Mutating a minibinder against caspase b-like isoform X2

The target was caspase b-like isoform X2 from Osmeridae, possibly a single domain of it.

Target sequence: MATFKLLKILEGLELKELKEFQWHLCQGADSFEAIPRGRMERLDRQDTVDLMVRKWPENAKAVTLEILRKMDQNGLAERLVVQSRA

Starting minibinder: HSRFLERVIDRSIRADERELERIFNRFKRELVRAGGPRAARRQALSHFADILVAALEGDRAGMRRAAARMVRSARESGIEDNLFDALRAVFLN

In silico complex, binder last:
């Protein structure tokens, strides 16, 4: 998964929406382990992407898609799905 | 600078997604190493990501516009030399 593509997706979120996205990362889900809240405090979009890619080198895209759909950010979710040349 | 930026564009638009990911990550490292205020470096990285997304879309004109924004931002922030040091490290070996 290309880090620069995830960055552009998170840049599509307003600040309030970024905080909600980060809240979902802290909550975790059945599909991914929660990130401790202390690690998330004061992170910008680039920090958030770096943390996700480091924690889930193979699954950062899937985690991002799941959260975007929970947030009803279906436009950004679709953009992430079709961003690759496949 | 403009001939060099065209080299950056030419190489990037021909790259597949995996090579673009390698280019992005190396540029990020070289930009940190080159120095400058963190906020300015973060803004330059955001513009660079725009260039690479436009490259995936095959949009050369869009890449030129994003590159111009990157250089303008770096100039206004006083990190133009740092920016080009990082670009040279990635694109001139």
């Amino acid at each position: 998964m290309a880090t620069f593509k995830l960055l552009k997706i998170l840049e599509g979120l307003e600040l309030k929406e970024l905080k909600e996205f980060q809240w979902h990362l802290c909550q975790g889900a059945d599909s991914f382990e929660a990130i401790p809240r202390g690690r998330m405090e004061r992170l910008d979009r680039q920090d958030t992407v770096d943390l996700m890619v480091r924690k889930w080198p193979e699954n950062a895209k899937a985690v991002t898609l799941e959260i975007l759909r929970k947030m009803d950010q279906n436009g950004l979710a679709e953009r992430l799905v079709v961003q690759s040349r496949a | 600078h403009s001939r060099f930026l065209e080299r950056v564009i030419d190489r990037s638009i021909r790259a597949d997604e995996r090579e673009l990911e390698r280019i992005f990550n190396r540029f990020k490292r070289e930009l940190v190493r080159a120095g400058g205020p963190r906020a300015a470096r973060r803004q330059a990285l955001s513009h660079f990501a725009d260039i690479l997304v436009a490259a995936l879309e095959g949009d050369r004109a869009g890449m030129r516009r994003a590159a111009a924004r990157m250089v303008r931002s770096a100039r206004e922030s006083g990190i133009e030399d740092n920016l080009f040091d990082a670009l040279r490290a990635v694109f001139l070996n």

All structures and outcomes here were computed, and none has been tested by experiment.

Trial 1. The binder mutations E21V, K28H and S46R were predicted to impair binding severely. Originally, E21 hydrogen-bonded to the target's T3, including its backbone, K28 formed a salt bridge with the target's D50, and S46 hydrogen-bonded to the target's E11. The variant could not be placed reliably. Valine's side chain cannot form hydrogen bonds, which may have mattered, but no mutation was tested separately. The start remained the running best.

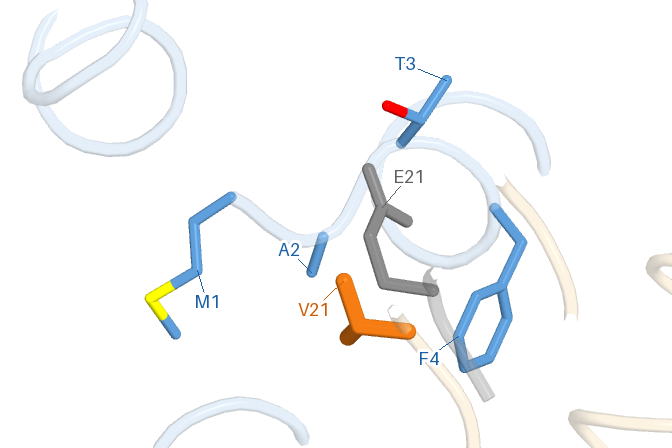
E21V beside target residues A2, T3 and F4, with the old side chain gray, the new one orange and the target's residues blue. Throughout, dashed lines are the polar contacts of just the one model drawn; only those that persist from model to model count as bonds in the text.

Trial 2. With F24Y, N25L and R38N, the design scored above the start. On the binder's second helix, Y24 lay against the target's T3 and F4 as phenylalanine had, and L25, like asparagine, only grazed T3. N38, on the third helix, gave up arginine's salt bridge to the target's D47. These contacts did not explain the gain. All three mutations were carried forward.

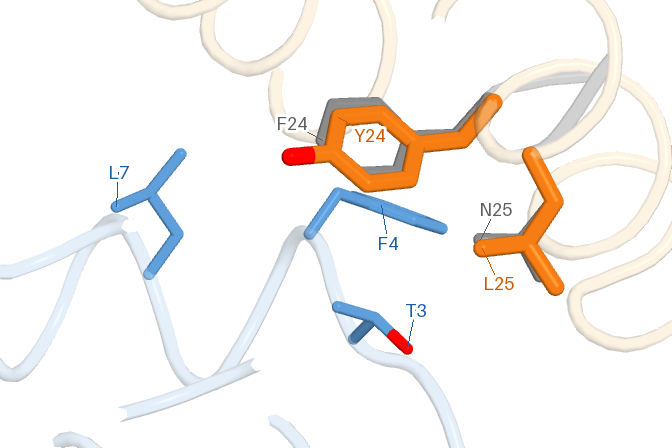
F24Y and N25L near target residues T3, F4 and L7.

Trial 3. E17D, E21Y and Y24L were predicted to make binding much weaker, and were dropped. The binder's E17 had paired with the target's K5, while E21 and Y24 had held the target's T3. No dependable binding arrangement emerged. Shortening one acid, replacing another with a bulky ring and removing the ring at 24 may together have disrupted the fit along this helix.

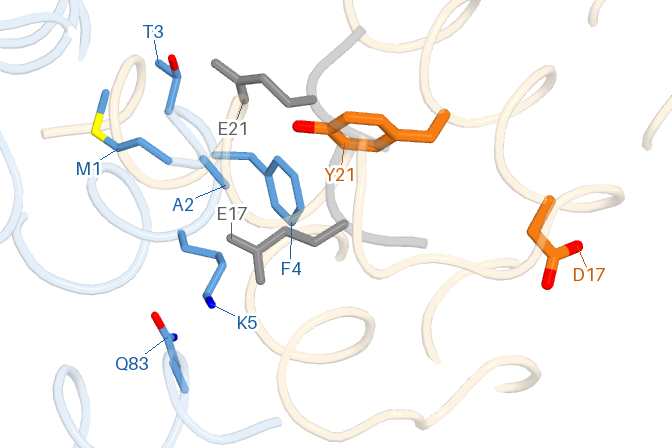
E21Y and E17D near target residues A2, T3 and K5, with the variant laid onto the earlier design's pose.

Trial 4. Next came E21D, K28Q and N38R, which were predicted to improve binding. The shorter D21 kept the hydrogen bonds to the target's T3, and Q28 replaced the salt bridge to the target's D50 with a hydrogen bond. The restored R38 paired with the target's D44 and D47, and the binder's L25 settled against T3. Returning a positive charge to that acidic patch plausibly helped, though its share was not isolated. This became the running best.

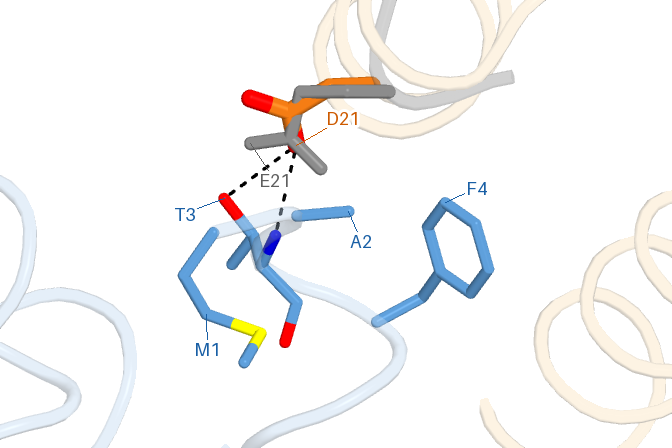
E21D beside target residues M1, A2, T3 and F4.

Trial 5. A design with V53M alone was predicted to bind more tightly. In the running best, this valine on the binder's third helix packed against the target's F4. Methionine reached F4, K5 and K8. Its long, flexible side chain probably covered more of the nonpolar surface formed by the ring and the lysine stems. M53 was carried forward.

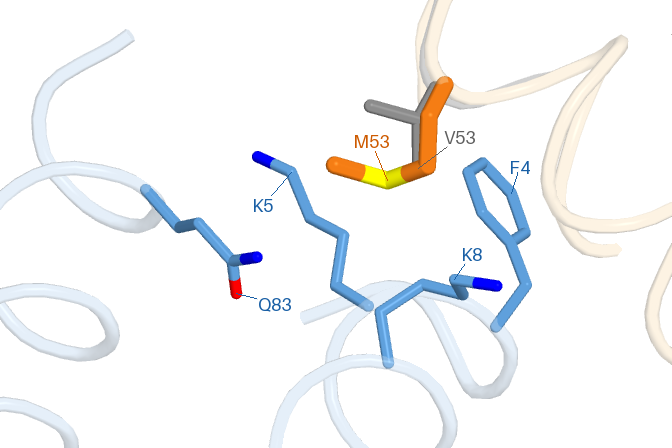
V53M among target residues F4, K5 and K8.

Trial 6. D21E, L45Y and M53L together scored far below the running best and were discarded. Much looked familiar: E21 still hydrogen-bonded to the target's T3, Y45 lay against its Q46, and L53 touched its F4, K5 and K8. Elsewhere, however, the binder's E17, L25 and Q28 lost contacts with the target's A2, T3 and D50, respectively. A bulkier or differently shaped side chain may have shifted the binder.

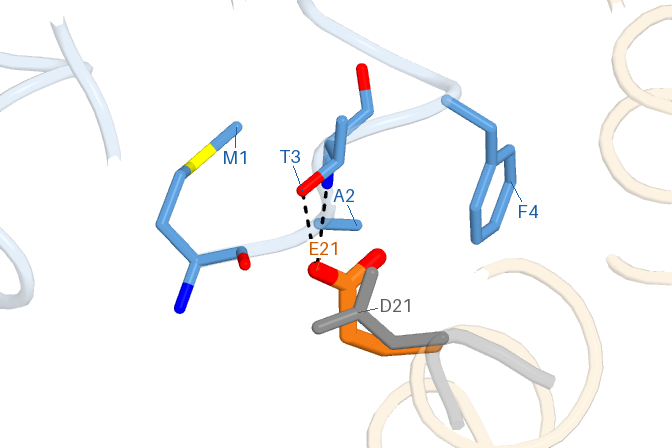
D21E near target residues A2, T3 and F4.

Trial 7. On its own, D21E scored about level with the running best, so D21 stayed. Either acid hydrogen-bonded to the target's T3 and its backbone. The binder's E17 lost its hydrogen bond to the target's A2, and L25 came away from T3, at no evident cost. This pointed to L45Y, M53L or the combination as the cause of the previous drop.

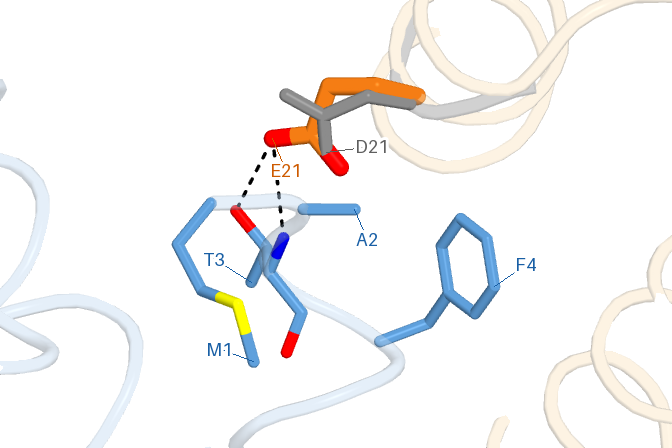
D21E with target residues M1, A2, T3 and F4.

Trial 8. The combination of E17R, Q28Y and L45M was predicted to bind far more weakly and was set aside. It had no reliable bound structure. The binder's Q28 had hydrogen-bonded to the target's D50, L45 had rested on its Q46, and E17 had paired with its K5. Arginine facing that lysine could turn attraction into repulsion, although the other mutations may also have contributed.

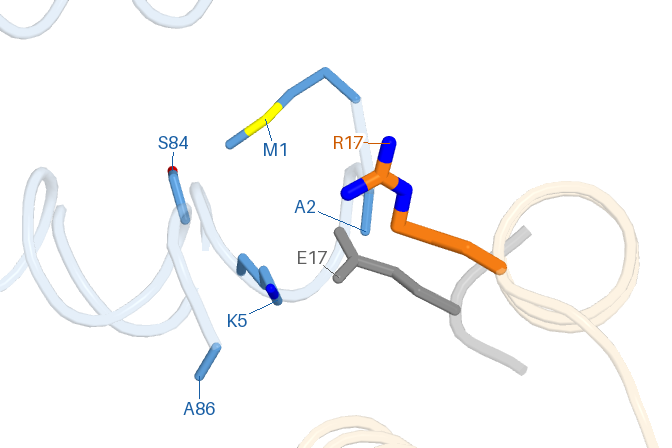
E17R near target residues M1, A2 and K5.

Trial 9. Y24I, L25N and R38M were predicted to impair binding greatly, and none was kept. I24 still touched the target's F4 but no longer its T3. N25 exchanged packing on T3 for a hydrogen bond, and the uncharged M38 lost the salt bridges to the target's D44 and D47. Since a design lacking R38 had advanced in trial 2, the missing ring at 24 was a reasonable suspect.

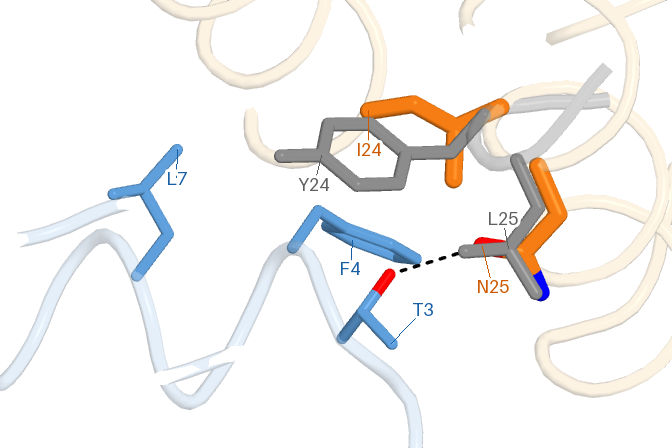
Y24I and L25N beside target residues T3, F4 and L7.

Trial 10. With Y24H, A49E and L56M, the design fell far below the running best in score and was not retained. The binder's Y24 and L56 had packed against the target's F4, while A49 had only brushed the target's F4, L7 and K8. The variant's position was uncertain. A more polar ring and a new charge may have suited this greasy patch poorly.

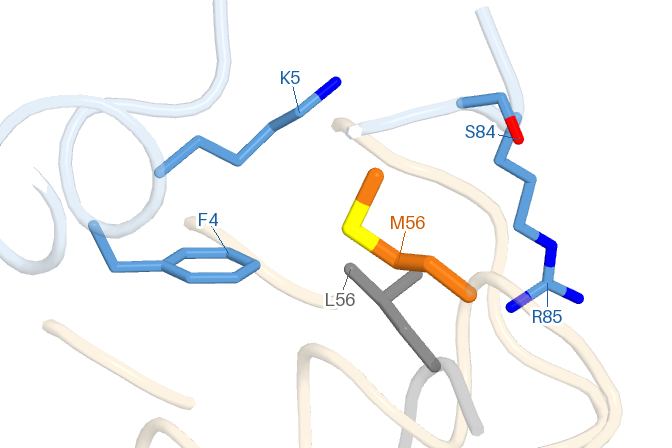
L56M near target residues F4 and K5.

Trial 11. The single mutation A49L was predicted to weaken binding sharply, so alanine stayed. Leucine packed against the target's F4 and L7, which alanine had scarcely reached. But the binder's R42 lost its backbone hydrogen bond to the target's Q46, and M53 lost touch with the target's K5. The larger side chain probably acted as a wedge, gaining local contact while displacing its neighbours.

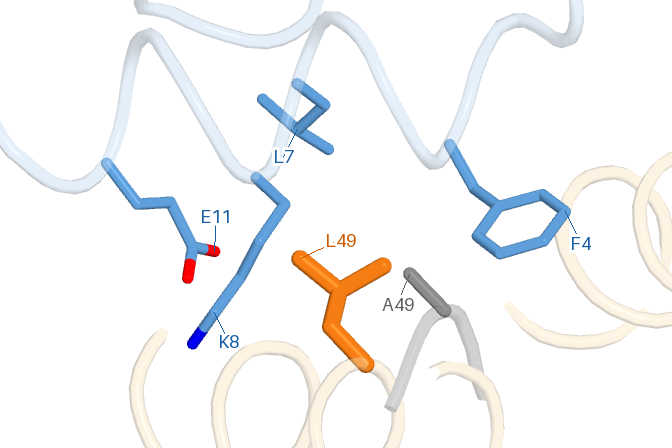
A49L among target residues F4, L7, K8 and E11.

Trial 12. L45Y, M53V and R64E were also predicted to bind much more weakly, and were dropped. V53 no longer reached the target's K5, and the binder's position 64 made no lasting contact with either side chain. Y45 stayed against the target's Q46, but the binder's Q28 lost the target's D50, as in trial 6, and R38 lost the target's D44. Reversing the favorable V53M likely cost something, and tyrosine may have added crowding.

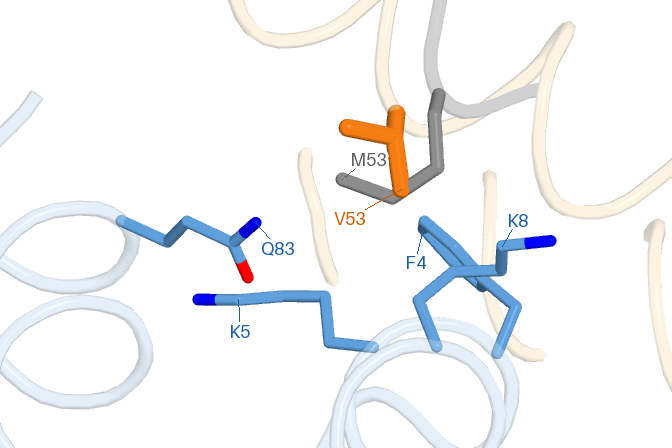
M53V beside target residues F4, K5 and K8.

Trial 13. E17L, D21E and R38L scored below the running best, which stood. L17 packed against the target's A2 and F4 but could not pair with its K5, and L38 lost the target's D44 and D47. E21 kept the hydrogen bonds to the target's T3. Because D21E had been neutral alone, the lost salt bridges were the likelier explanation.

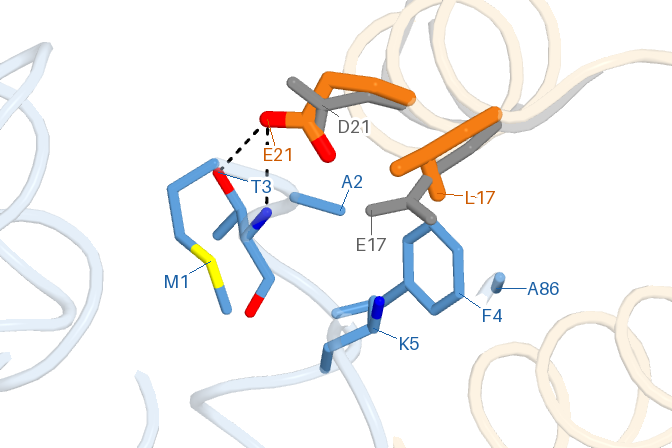
D21E and E17L near target residues A2, T3, F4 and K5.

Trial 14. Y24T by itself was predicted to cause a large loss of binding, and tyrosine was retained. The ring had spanned the target's T3 and F4, whereas the small threonine touched only F4. Together with the earlier leucine, isoleucine and histidine variants, this suggested that the site needed a broad, largely nonpolar ring.

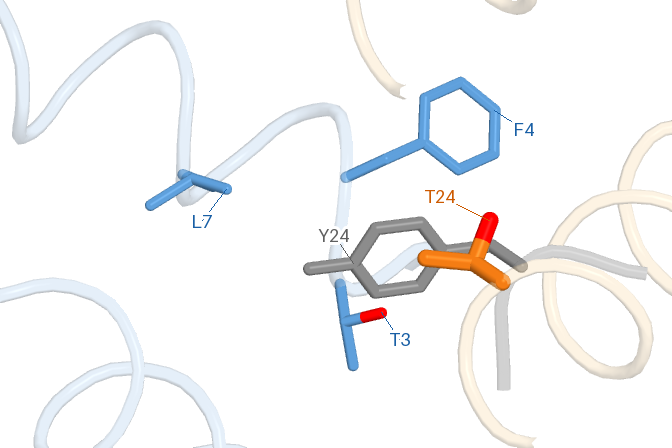
Y24T beside target residues T3, F4 and L7.

Trial 15. A variant carrying R42Y, D50E and M53E scored far below the running best and was discarded. The binder's Y42 touched the target's L7 and Q46 and hydrogen-bonded to its E11, but lost arginine's salt bridges to D44 and D47. The binder's E50 kept the pairing with the target's K8, and E53 found the target's R79 while leaving K5. The new polar contacts apparently could not make up for abandoning the acidic patch and placing a charge beside the target's F4.

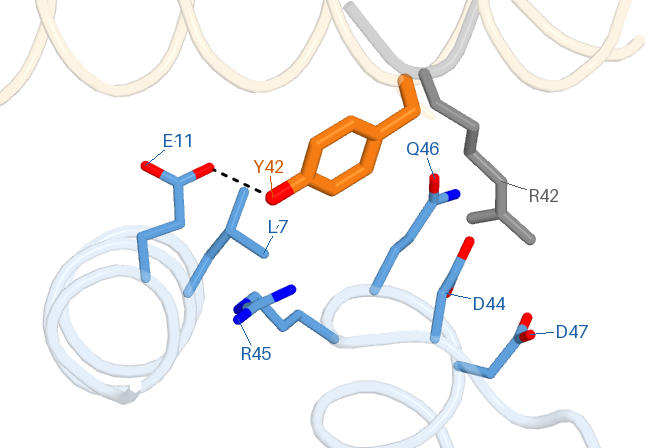
R42Y among target residues L7, E11, D44, Q46 and D47.

Trial 16. E17D, D21E and L45Y were predicted to impair binding heavily and were not kept. D17 retained the salt bridge to the target's K5 but lost the packing on A2 and K5 and the hydrogen bond to A2. E21 still held the target's T3. As in every variant with Y45, the tyrosine lay on the target's Q46 while the binder's Q28 lost the target's D50. That pattern suggested excess bulk, although L45Y was never tested alone.

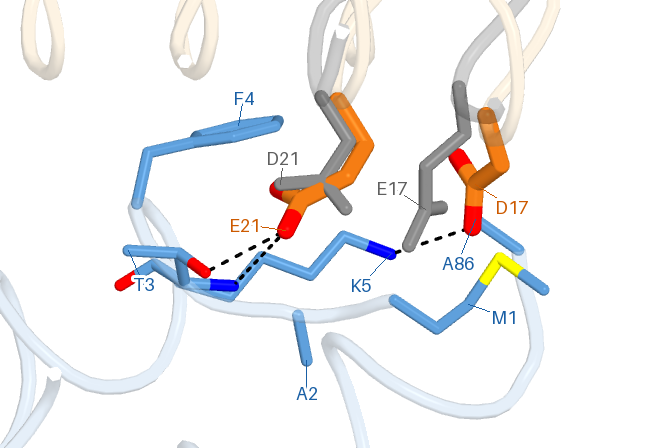
D21E and E17D near target residues M1, A2, T3 and K5.

Trial 17. With R42H, L52F and M53S, the binder was predicted to bind far more weakly, leaving the running best unchanged. H42 hydrogen-bonded to the target's D44 and still contacted its Q46, but arginine's salt bridges were gone. F52 packed against the target's F4 as leucine had, while S53 hardly reached F4 or K8. Losing both charge pairing and nonpolar cover could explain the drop.

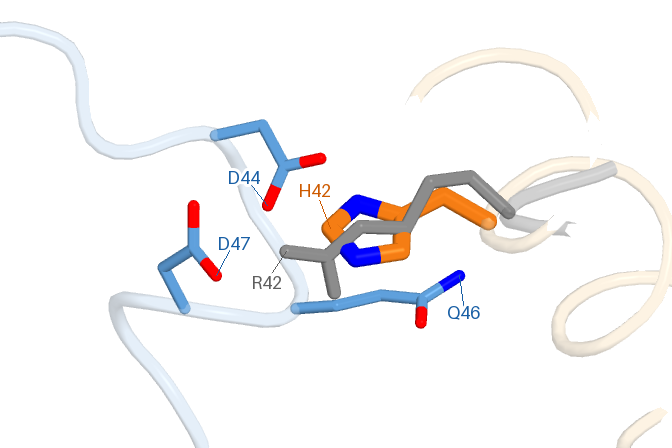
R42H beside target residues D44, Q46 and D47.

Trial 18. Q28L alone scored below the running best, so glutamine stayed. Q28 had hydrogen-bonded to the target's D50, whereas leucine made no persistent contact, and the binder's L56 also came away from the target's K5. The position seemed to favor a flexible polar side chain able to reach that aspartate.

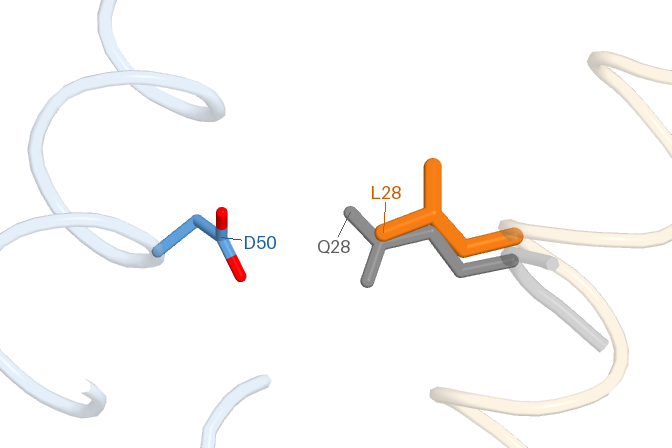
Q28L near the target's D50.

The best design overall came from trial 5. It carried E21D, F24Y, N25L, K28Q and V53M, had a confidently modelled interface, and was predicted to bind much more tightly than the start.

Final sequence: HSRFLERVIDRSIRADERELDRIYLRFQRELVRAGGPRAARRQALSHFADILMAALEGDRAGMRRAAARMVRSARESGIEDNLFDALRAVFLN

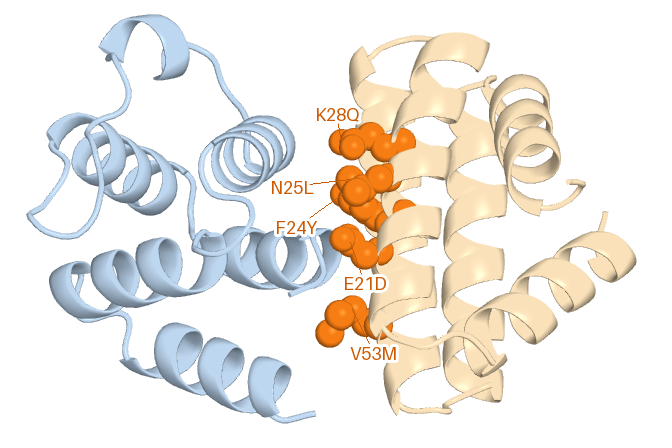
The whole final complex, with the target pale blue, the binder pale orange and the side chains that differ from the start as orange spheres.

The predictions favored nonpolar cover around the target's F4, supplied by the binder's L20, L52 and L56, an aromatic ring at 24 and methionine at 53, which also reached the target's K5 and K8. Beside them, a small residue at binder position 49 was preferred, and leucine at 45 looked safer than tyrosine against the target's Q46.

Around that core, they favored complementary polar groups: glutamate at binder position 17 for the target's K5, either acid at 21 for its T3, and a hydrogen-bond donor such as glutamine at 28 for its D50. Arginines at 38 and 42 matched the target's D44 and D47, although 38 seemed the more dispensable. The binder's S46 and D50 met the target's E11 and K8, but their value was not isolated.

The clearest things to avoid, each predicted from a single mutation, were threonine at binder position 24 and leucine at 49 or 28. Combined mutations also argued, less firmly, against bulk at 45, a small or charged residue at 53, and removing the charge at 17, 21 or 42.